Side-chain changes in a minibinder against a sponge death domain-containing protein

The target is a death domain-containing protein from Amphimedon queenslandica: MAQIFEDVCSKVLCIEDLNFVYDKVKLRIAARWKDFANSLYIRPATIDIIEANCGSSCESCLRKVLEHWLKKDYNYEFFGSPCWRRVCVAVKGGGGDPALAEDIAREHPLSASIGGESTKGKFYGEIMMCN

The starting binder has 91 residues in three helices: NEEEEEEKEKEKEIEEIEEIIREIHKILRELLRRYKDDDEMVQQFYYIIKFLNLVEEFLFLFGEDLTLEQLRNVKKVVEKKLKYVKKVLNQ

The binder's first helix lies along target N38, P44 and D48 and also reaches K92 and G93. Its second runs from target F78 and F79, past R85, R86 and V89, to F123, Y124 and I127. Its third meets target Y124 and M128. All structures and outcomes here come from computer prediction, and none has been tested experimentally. Changes always refer to the binder, and each round is built on and compared with the best design so far.

Round 1. The changes are E18Y and H25F in the first helix and D65S in the second. E18 forms a salt bridge with target K92, H25 rests against N38, and D65 hydrogen-bonds through backbone to K120. Predicted affinity rises, and all three changes are carried forward. Y18 lies against target K92 and G93, F25 keeps the N38 contact, and S65 adds a hydrogen bond to K120. That bond or the added aromatic surface may explain the gain.

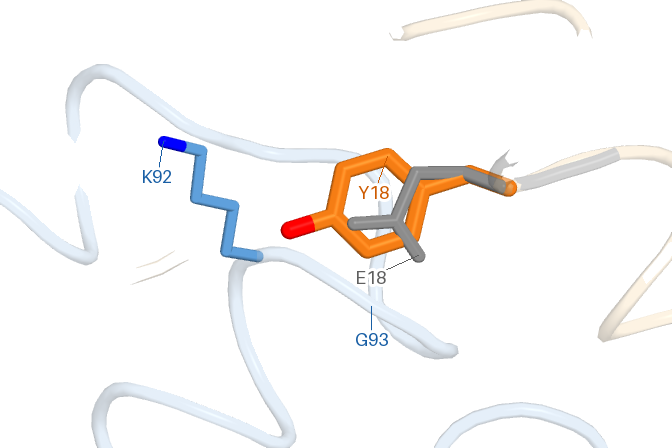
E18Y beside target K92 and G93, with the old side chain gray, the new one orange and target residues blue. Only one of the repeated predictions is pictured each time, with dashes for its possible hydrogen bonds; some don't hold up in repeat predictions, and the text doesn't count them.

Round 2. F58W and L59F alter the second helix, and K81G the third. F58 sits against target F123, Y124 and I127, L59 grazes K92, and K81 hydrogen-bonds to the C130 backbone. Computed binding goes down sharply. W58 touches the same residues and F59 gains a backbone hydrogen bond to target K92, but G81 loses its anchor. Crowding by the larger rings or a helix loosened by glycine could be responsible.

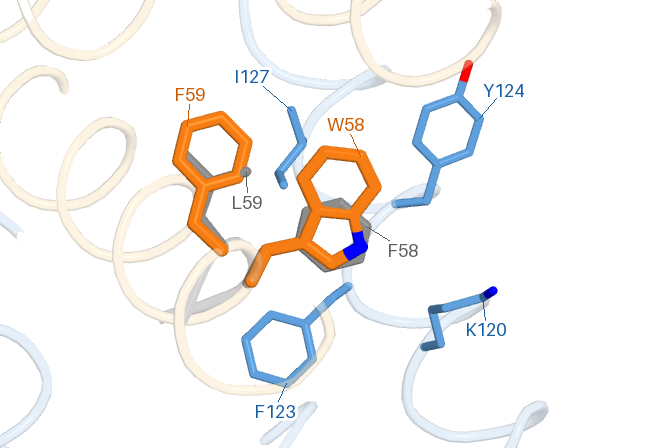
F58W and L59F with target K120, F123, Y124 and I127.

Round 3. N53G and F58L both lie in the second helix. N53 touches target Y41 and hydrogen-bonds to R86, while F58 meets F123, Y124 and I127. The variant is a better predicted binder and becomes the best design so far. G53 gives up nearly all contact, and L58 keeps all three partners. Smaller residues may let the helix seat more comfortably, although the contacts show no clear gain and neither change is tested alone.

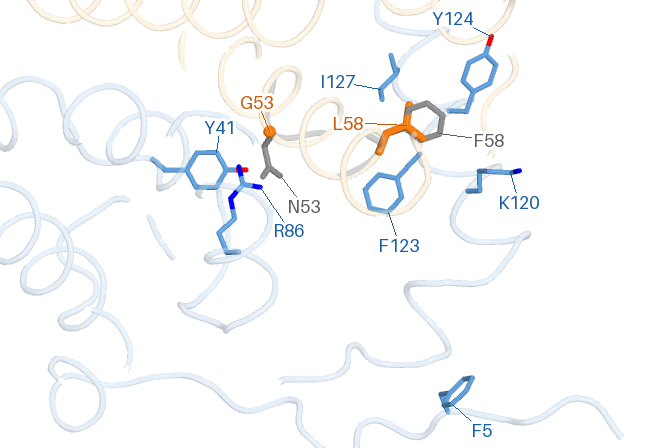
F58L and N53G with target Y41, R86, F123, Y124 and I127.

Round 4. R22E, F60D and Q70E place an acid in each helix. R22 hydrogen-bonds to the backbone of target G93, F60 nestles among C88, V89, K92 and A101, and Q70 touches Y124. Predicted affinity falls steeply, and the binder can no longer be placed reliably. D60 is a plausible cause, since a carboxylate pays heavily to leave water for a largely nonpolar pocket.

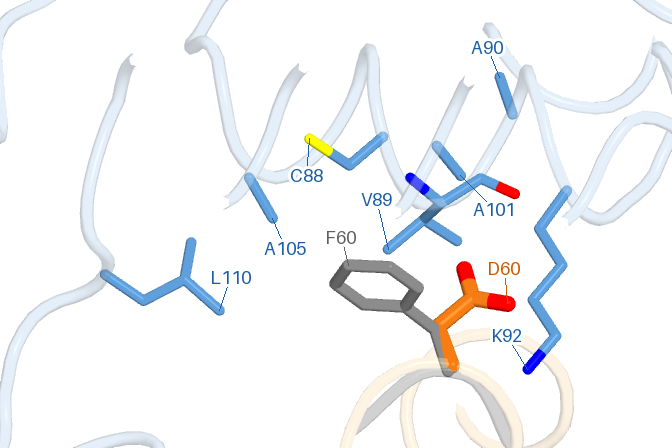
F60D overlaid on the earlier pose, with target C88, V89, K92 and A101.

Round 5. K26R changes a first-helix residue that only brushes target D35, and L54I one that rests on F123 and I127. Predicted affinity is about the same, so neither is kept. R26 forms a salt bridge with target D35, and I54 adds F5 and E126 to its contacts. The bridge may be worth little because water competes for exposed charges.

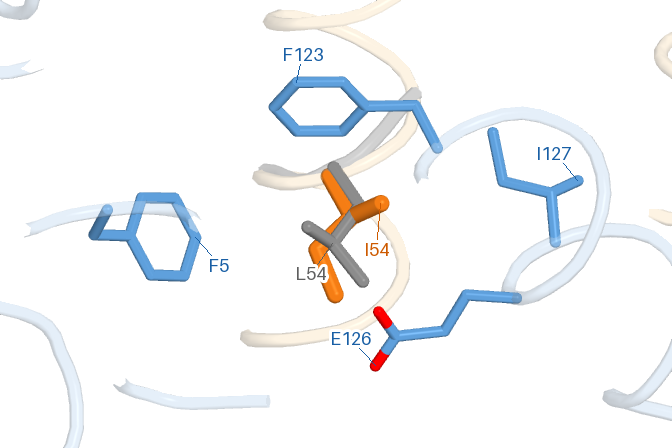
L54I with target F5, F123, E126 and I127.

Round 6. This round combines F25S, L54W and Q70W. F25 contacts target N38, L54 contacts F123 and I127, and Q70 contacts Y124. The result is a much poorer predicted binder, with no dependable placement on the target. Serine removes most of the surface at position 25, and either tryptophan may be too bulky for the space beside the target's helix.

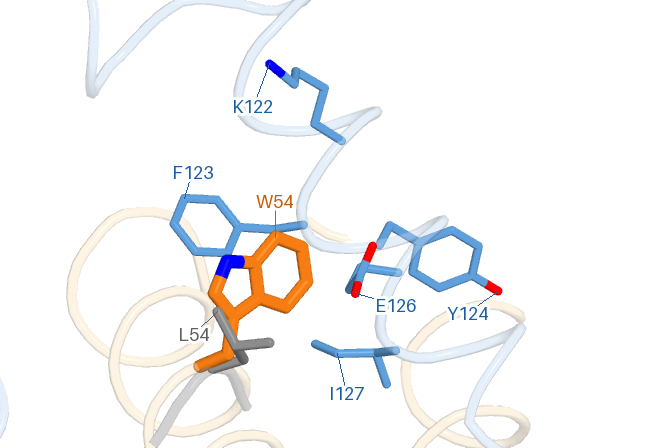
L54W overlaid on the earlier pose, with target F123, Y124, E126 and I127.

Round 7. I20L in the first helix and E40P in the second replace residues with no lasting target contact. Computed binding holds level, and the changes are not retained. The new residues also stay off the target. Proline can break a helix, but position 40 is probably close enough to the helix's start to accept it.

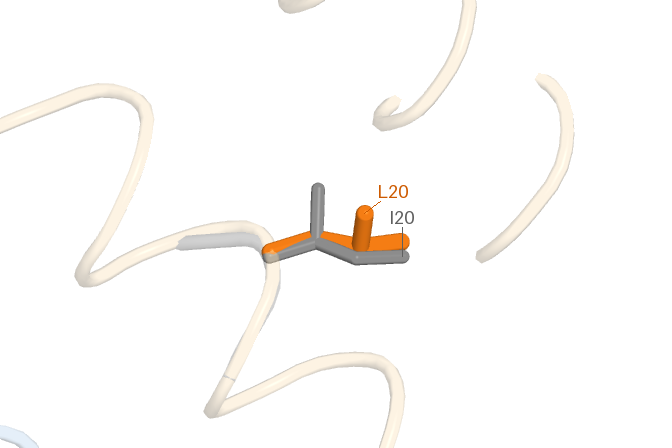
I20L, with no target residue near enough to be drawn.

Round 8. F25Y, L32Y and Y46L are tried together. F25 touches target N38, L32 touches P44, and Y46 lies against N75, F78 and F79. Predicted affinity hardly moves, and the best design so far stands. Y25 adds a hydrogen bond to the target's N38 backbone, Y32 stays on P44, and L46 keeps only F79. Either these positions are permissive or the gains and losses cancel.

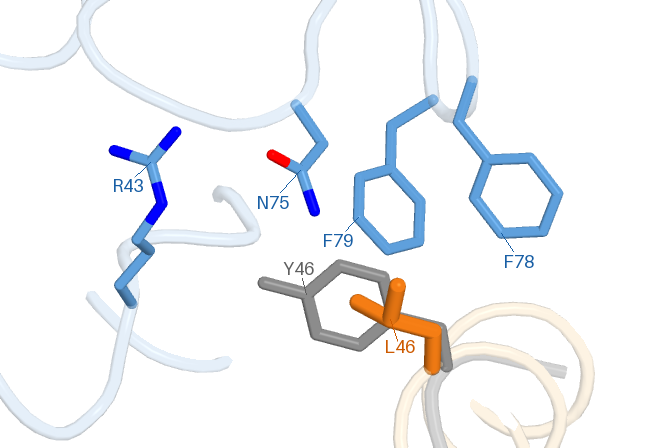
Y46L with target N75, F78 and F79.

Round 9. K26R returns, now with I49K. K26 is just within reach of target D35, and I49 sits against Y41 and F79. The variant is neither a better nor a poorer predicted binder and is set aside. R26 again pairs with target D35 without evident benefit. K49 loses Y41 but keeps F79, perhaps because lysine's carbon chain can lie along a ring while its charge stays in water.

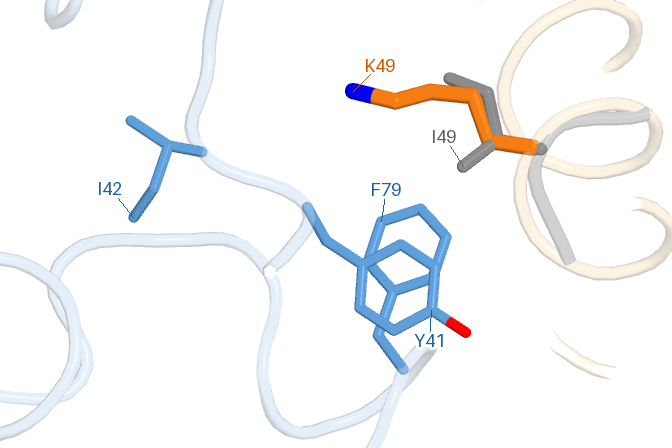
I49K with target Y41, I42 and F79.

Round 10. I49N and L58Q put amides into the second helix. I49 contacts target Y41 and F79, and L58 contacts F123, Y124 and I127. Predicted affinity is far lower, and the model finds no convincing arrangement of the complex. Both changes bring polar groups to hydrophobic surfaces. Since position 49 accepts lysine, Q58 is the stronger suspect, though asparagine is shorter and less suited to a helix.

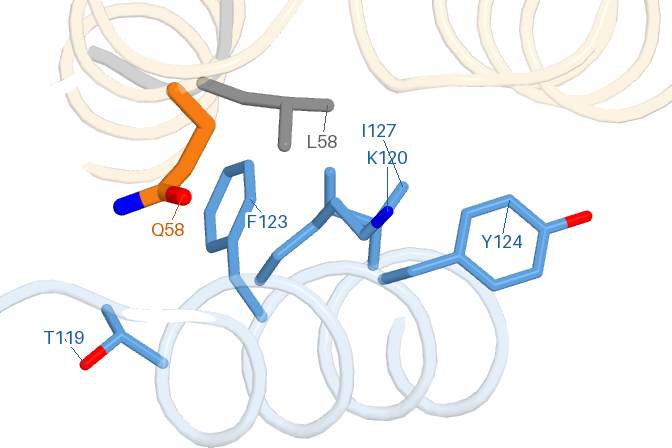
L58Q overlaid on the earlier pose, with target F123, Y124 and I127.

Round 11. The changes are N1S, R33K and L54I. N1 is off the interface, R33 forms a salt bridge with target D48, and L54 meets F123 and I127. Computed binding is essentially unchanged, and none is adopted. S1 stays clear of the target, K33 preserves the bridge, and I54 additionally reaches M1 and F5. Conserving charge and approximate size appears sufficient at positions 33 and 54.

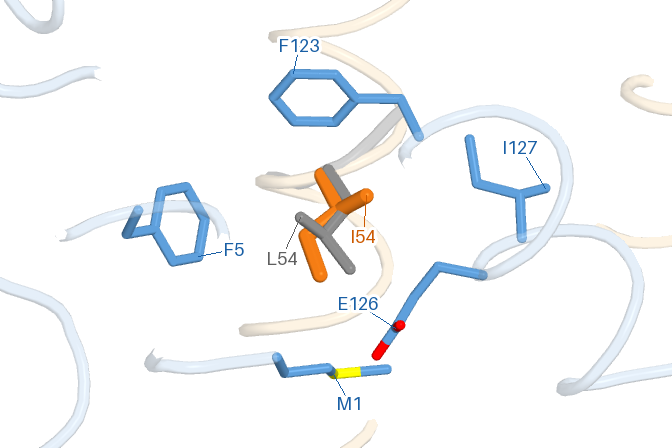
L54I with target M1, F5, F123 and I127.

Round 12. R22L is paired with F51M. R22 hydrogen-bonds to the target's G93 backbone, and F51 touches I127 and C130. Predicted affinity stays roughly where it was, so the pair is dropped. L22 leans on target D35 instead, and M51 retains only C130. Neither the hydrogen bond nor the ring seems essential.

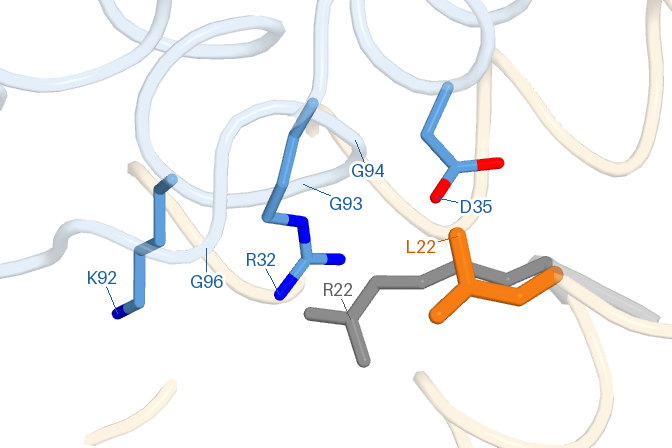
R22L with target D35, K92, G93 and G94.

Round 13. L58Q is combined with F60M. L58 contacts target F123, Y124 and I127, and F60 contacts C88, V89, K92 and A101. Computed binding goes down by a wide margin. Q58 keeps only target F123, M60 trades A101 for L110, and nearby binder L54 loses I127. A second large fall with Q58 suggests that this position needs a nonpolar side chain, although losing the ring at 60 may contribute.

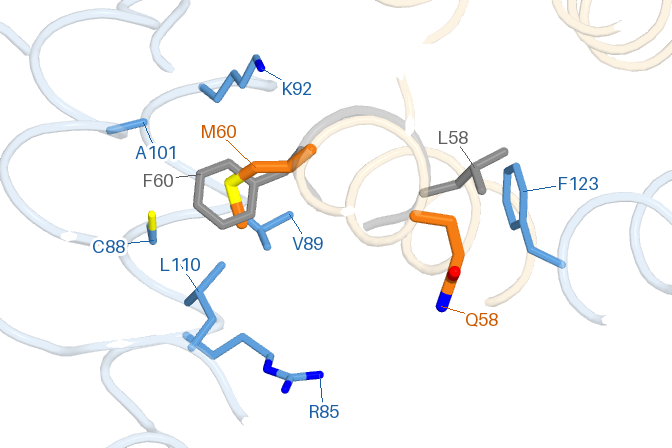
F60M and L58Q with target C88, V89, K92, L110 and F123.

Round 14. E56S and E57R replace adjacent acids in the second helix. E56 hydrogen-bonds to target S39 and pairs with R86, while E57 pairs with R85 and R86 and touches V89 and F123. Predicted affinity falls substantially, and the binder's position becomes uncertain. The likely reason is electrostatic, as both negative charges are gone and a positive one is placed beside the target's arginines.

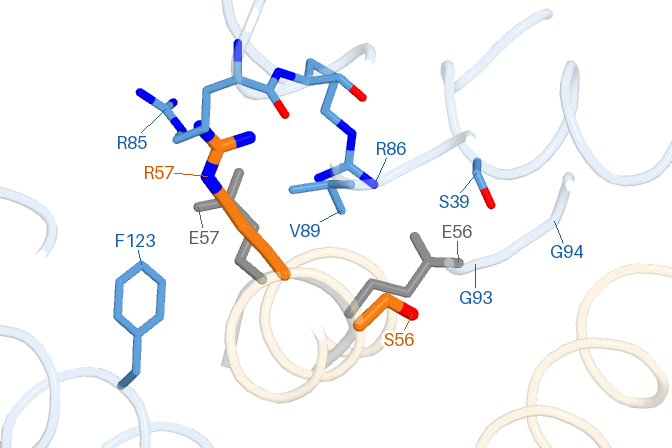
E57R and E56S overlaid on the earlier pose, with target S39, R85 and R86.

Round 15. This round makes L32F, E57D and F60Y. L32 rests on target P44, E57 bridges to R85 and R86, and F60 occupies the pocket at C88, V89, K92 and A101. Predicted affinity is comparable, and the best design so far remains. F32 keeps target P44, D57 keeps both bridges, and Y60 keeps all but A101. Binder E56 loses its bridge to target R86, which suggests that the charge at 57 matters more.

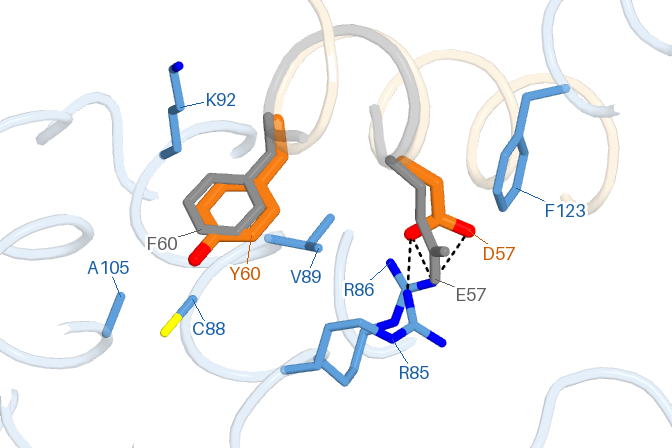
F60Y and E57D with target R85, R86, C88, V89 and K92.

Round 16. R22I and L58V accompany G53N, which restores the starting residue. R22 hydrogen-bonds to the target's G93 backbone, G53 skims Y41 and R86, and L58 meets F123, Y124 and I127. Predicted affinity is much lower. I22 touches target G94 and N53 hydrogen-bonds to Y41 and R86, but V58 loses Y124, and binder E56 and S65 lose polar contacts. Valine may be too short, or asparagine may shift the helix.

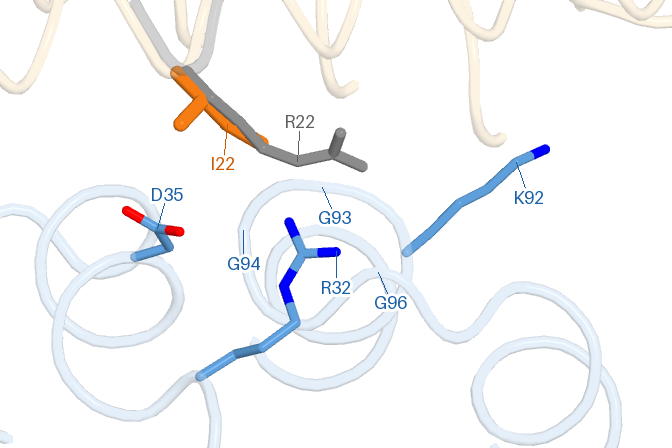
R22I with target D35, K92, G93 and G94.

The best design overall comes from round 3 and carries E18Y, H25F, N53G, F58L and D65S. Its predicted affinity is far higher than that of the starting binder, and its interface is modelled with confidence.

Final sequence: NEEEEEEKEKEKEIEEIYEIIREIFKILRELLRRYKDDDEMVQQFYYIIKFLGLVEELLFLFGESLTLEQLRNVKKVVEKKLKYVKKVLNQ

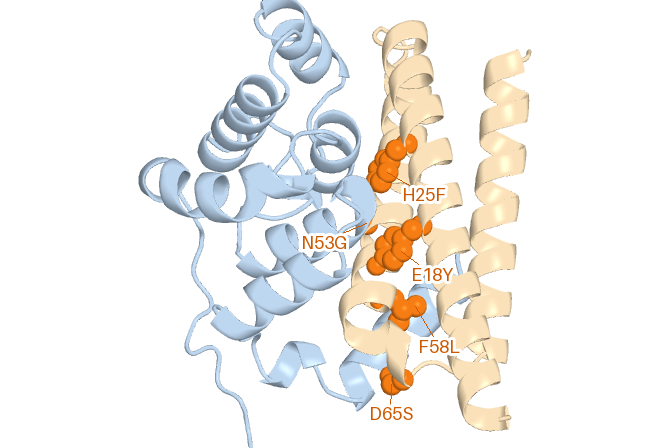
The final complex, with the target pale blue, the binder pale orange and side chains that differ from the start as orange spheres.

The predictions favor a binder whose second helix presents hydrophobic side chains on either side of an acidic pair, though every change was tested in combination. Against target F123, Y124 and I127, they favor leucine at binder position 58 and leucine or isoleucine at 54, alongside the untested L61 and F62. Position 60 suits phenylalanine or tyrosine against target C88, V89 and K92. Position 57 suits glutamate or aspartate facing target R85 and R86, supported by E56.

The improved designs also have aromatic residues at 18 and 25 and serine at 65, and the best has glycine at 53. Positions 22, 26, 32, 46, 49 and 51 allow some variety, and an extra salt bridge to target D35 brings no computed gain. The features to avoid, judging from the large predicted losses, are glutamine or valine at 58, tryptophan at 54 or 58, an acid at 60, and a positive charge facing the target's arginine pair.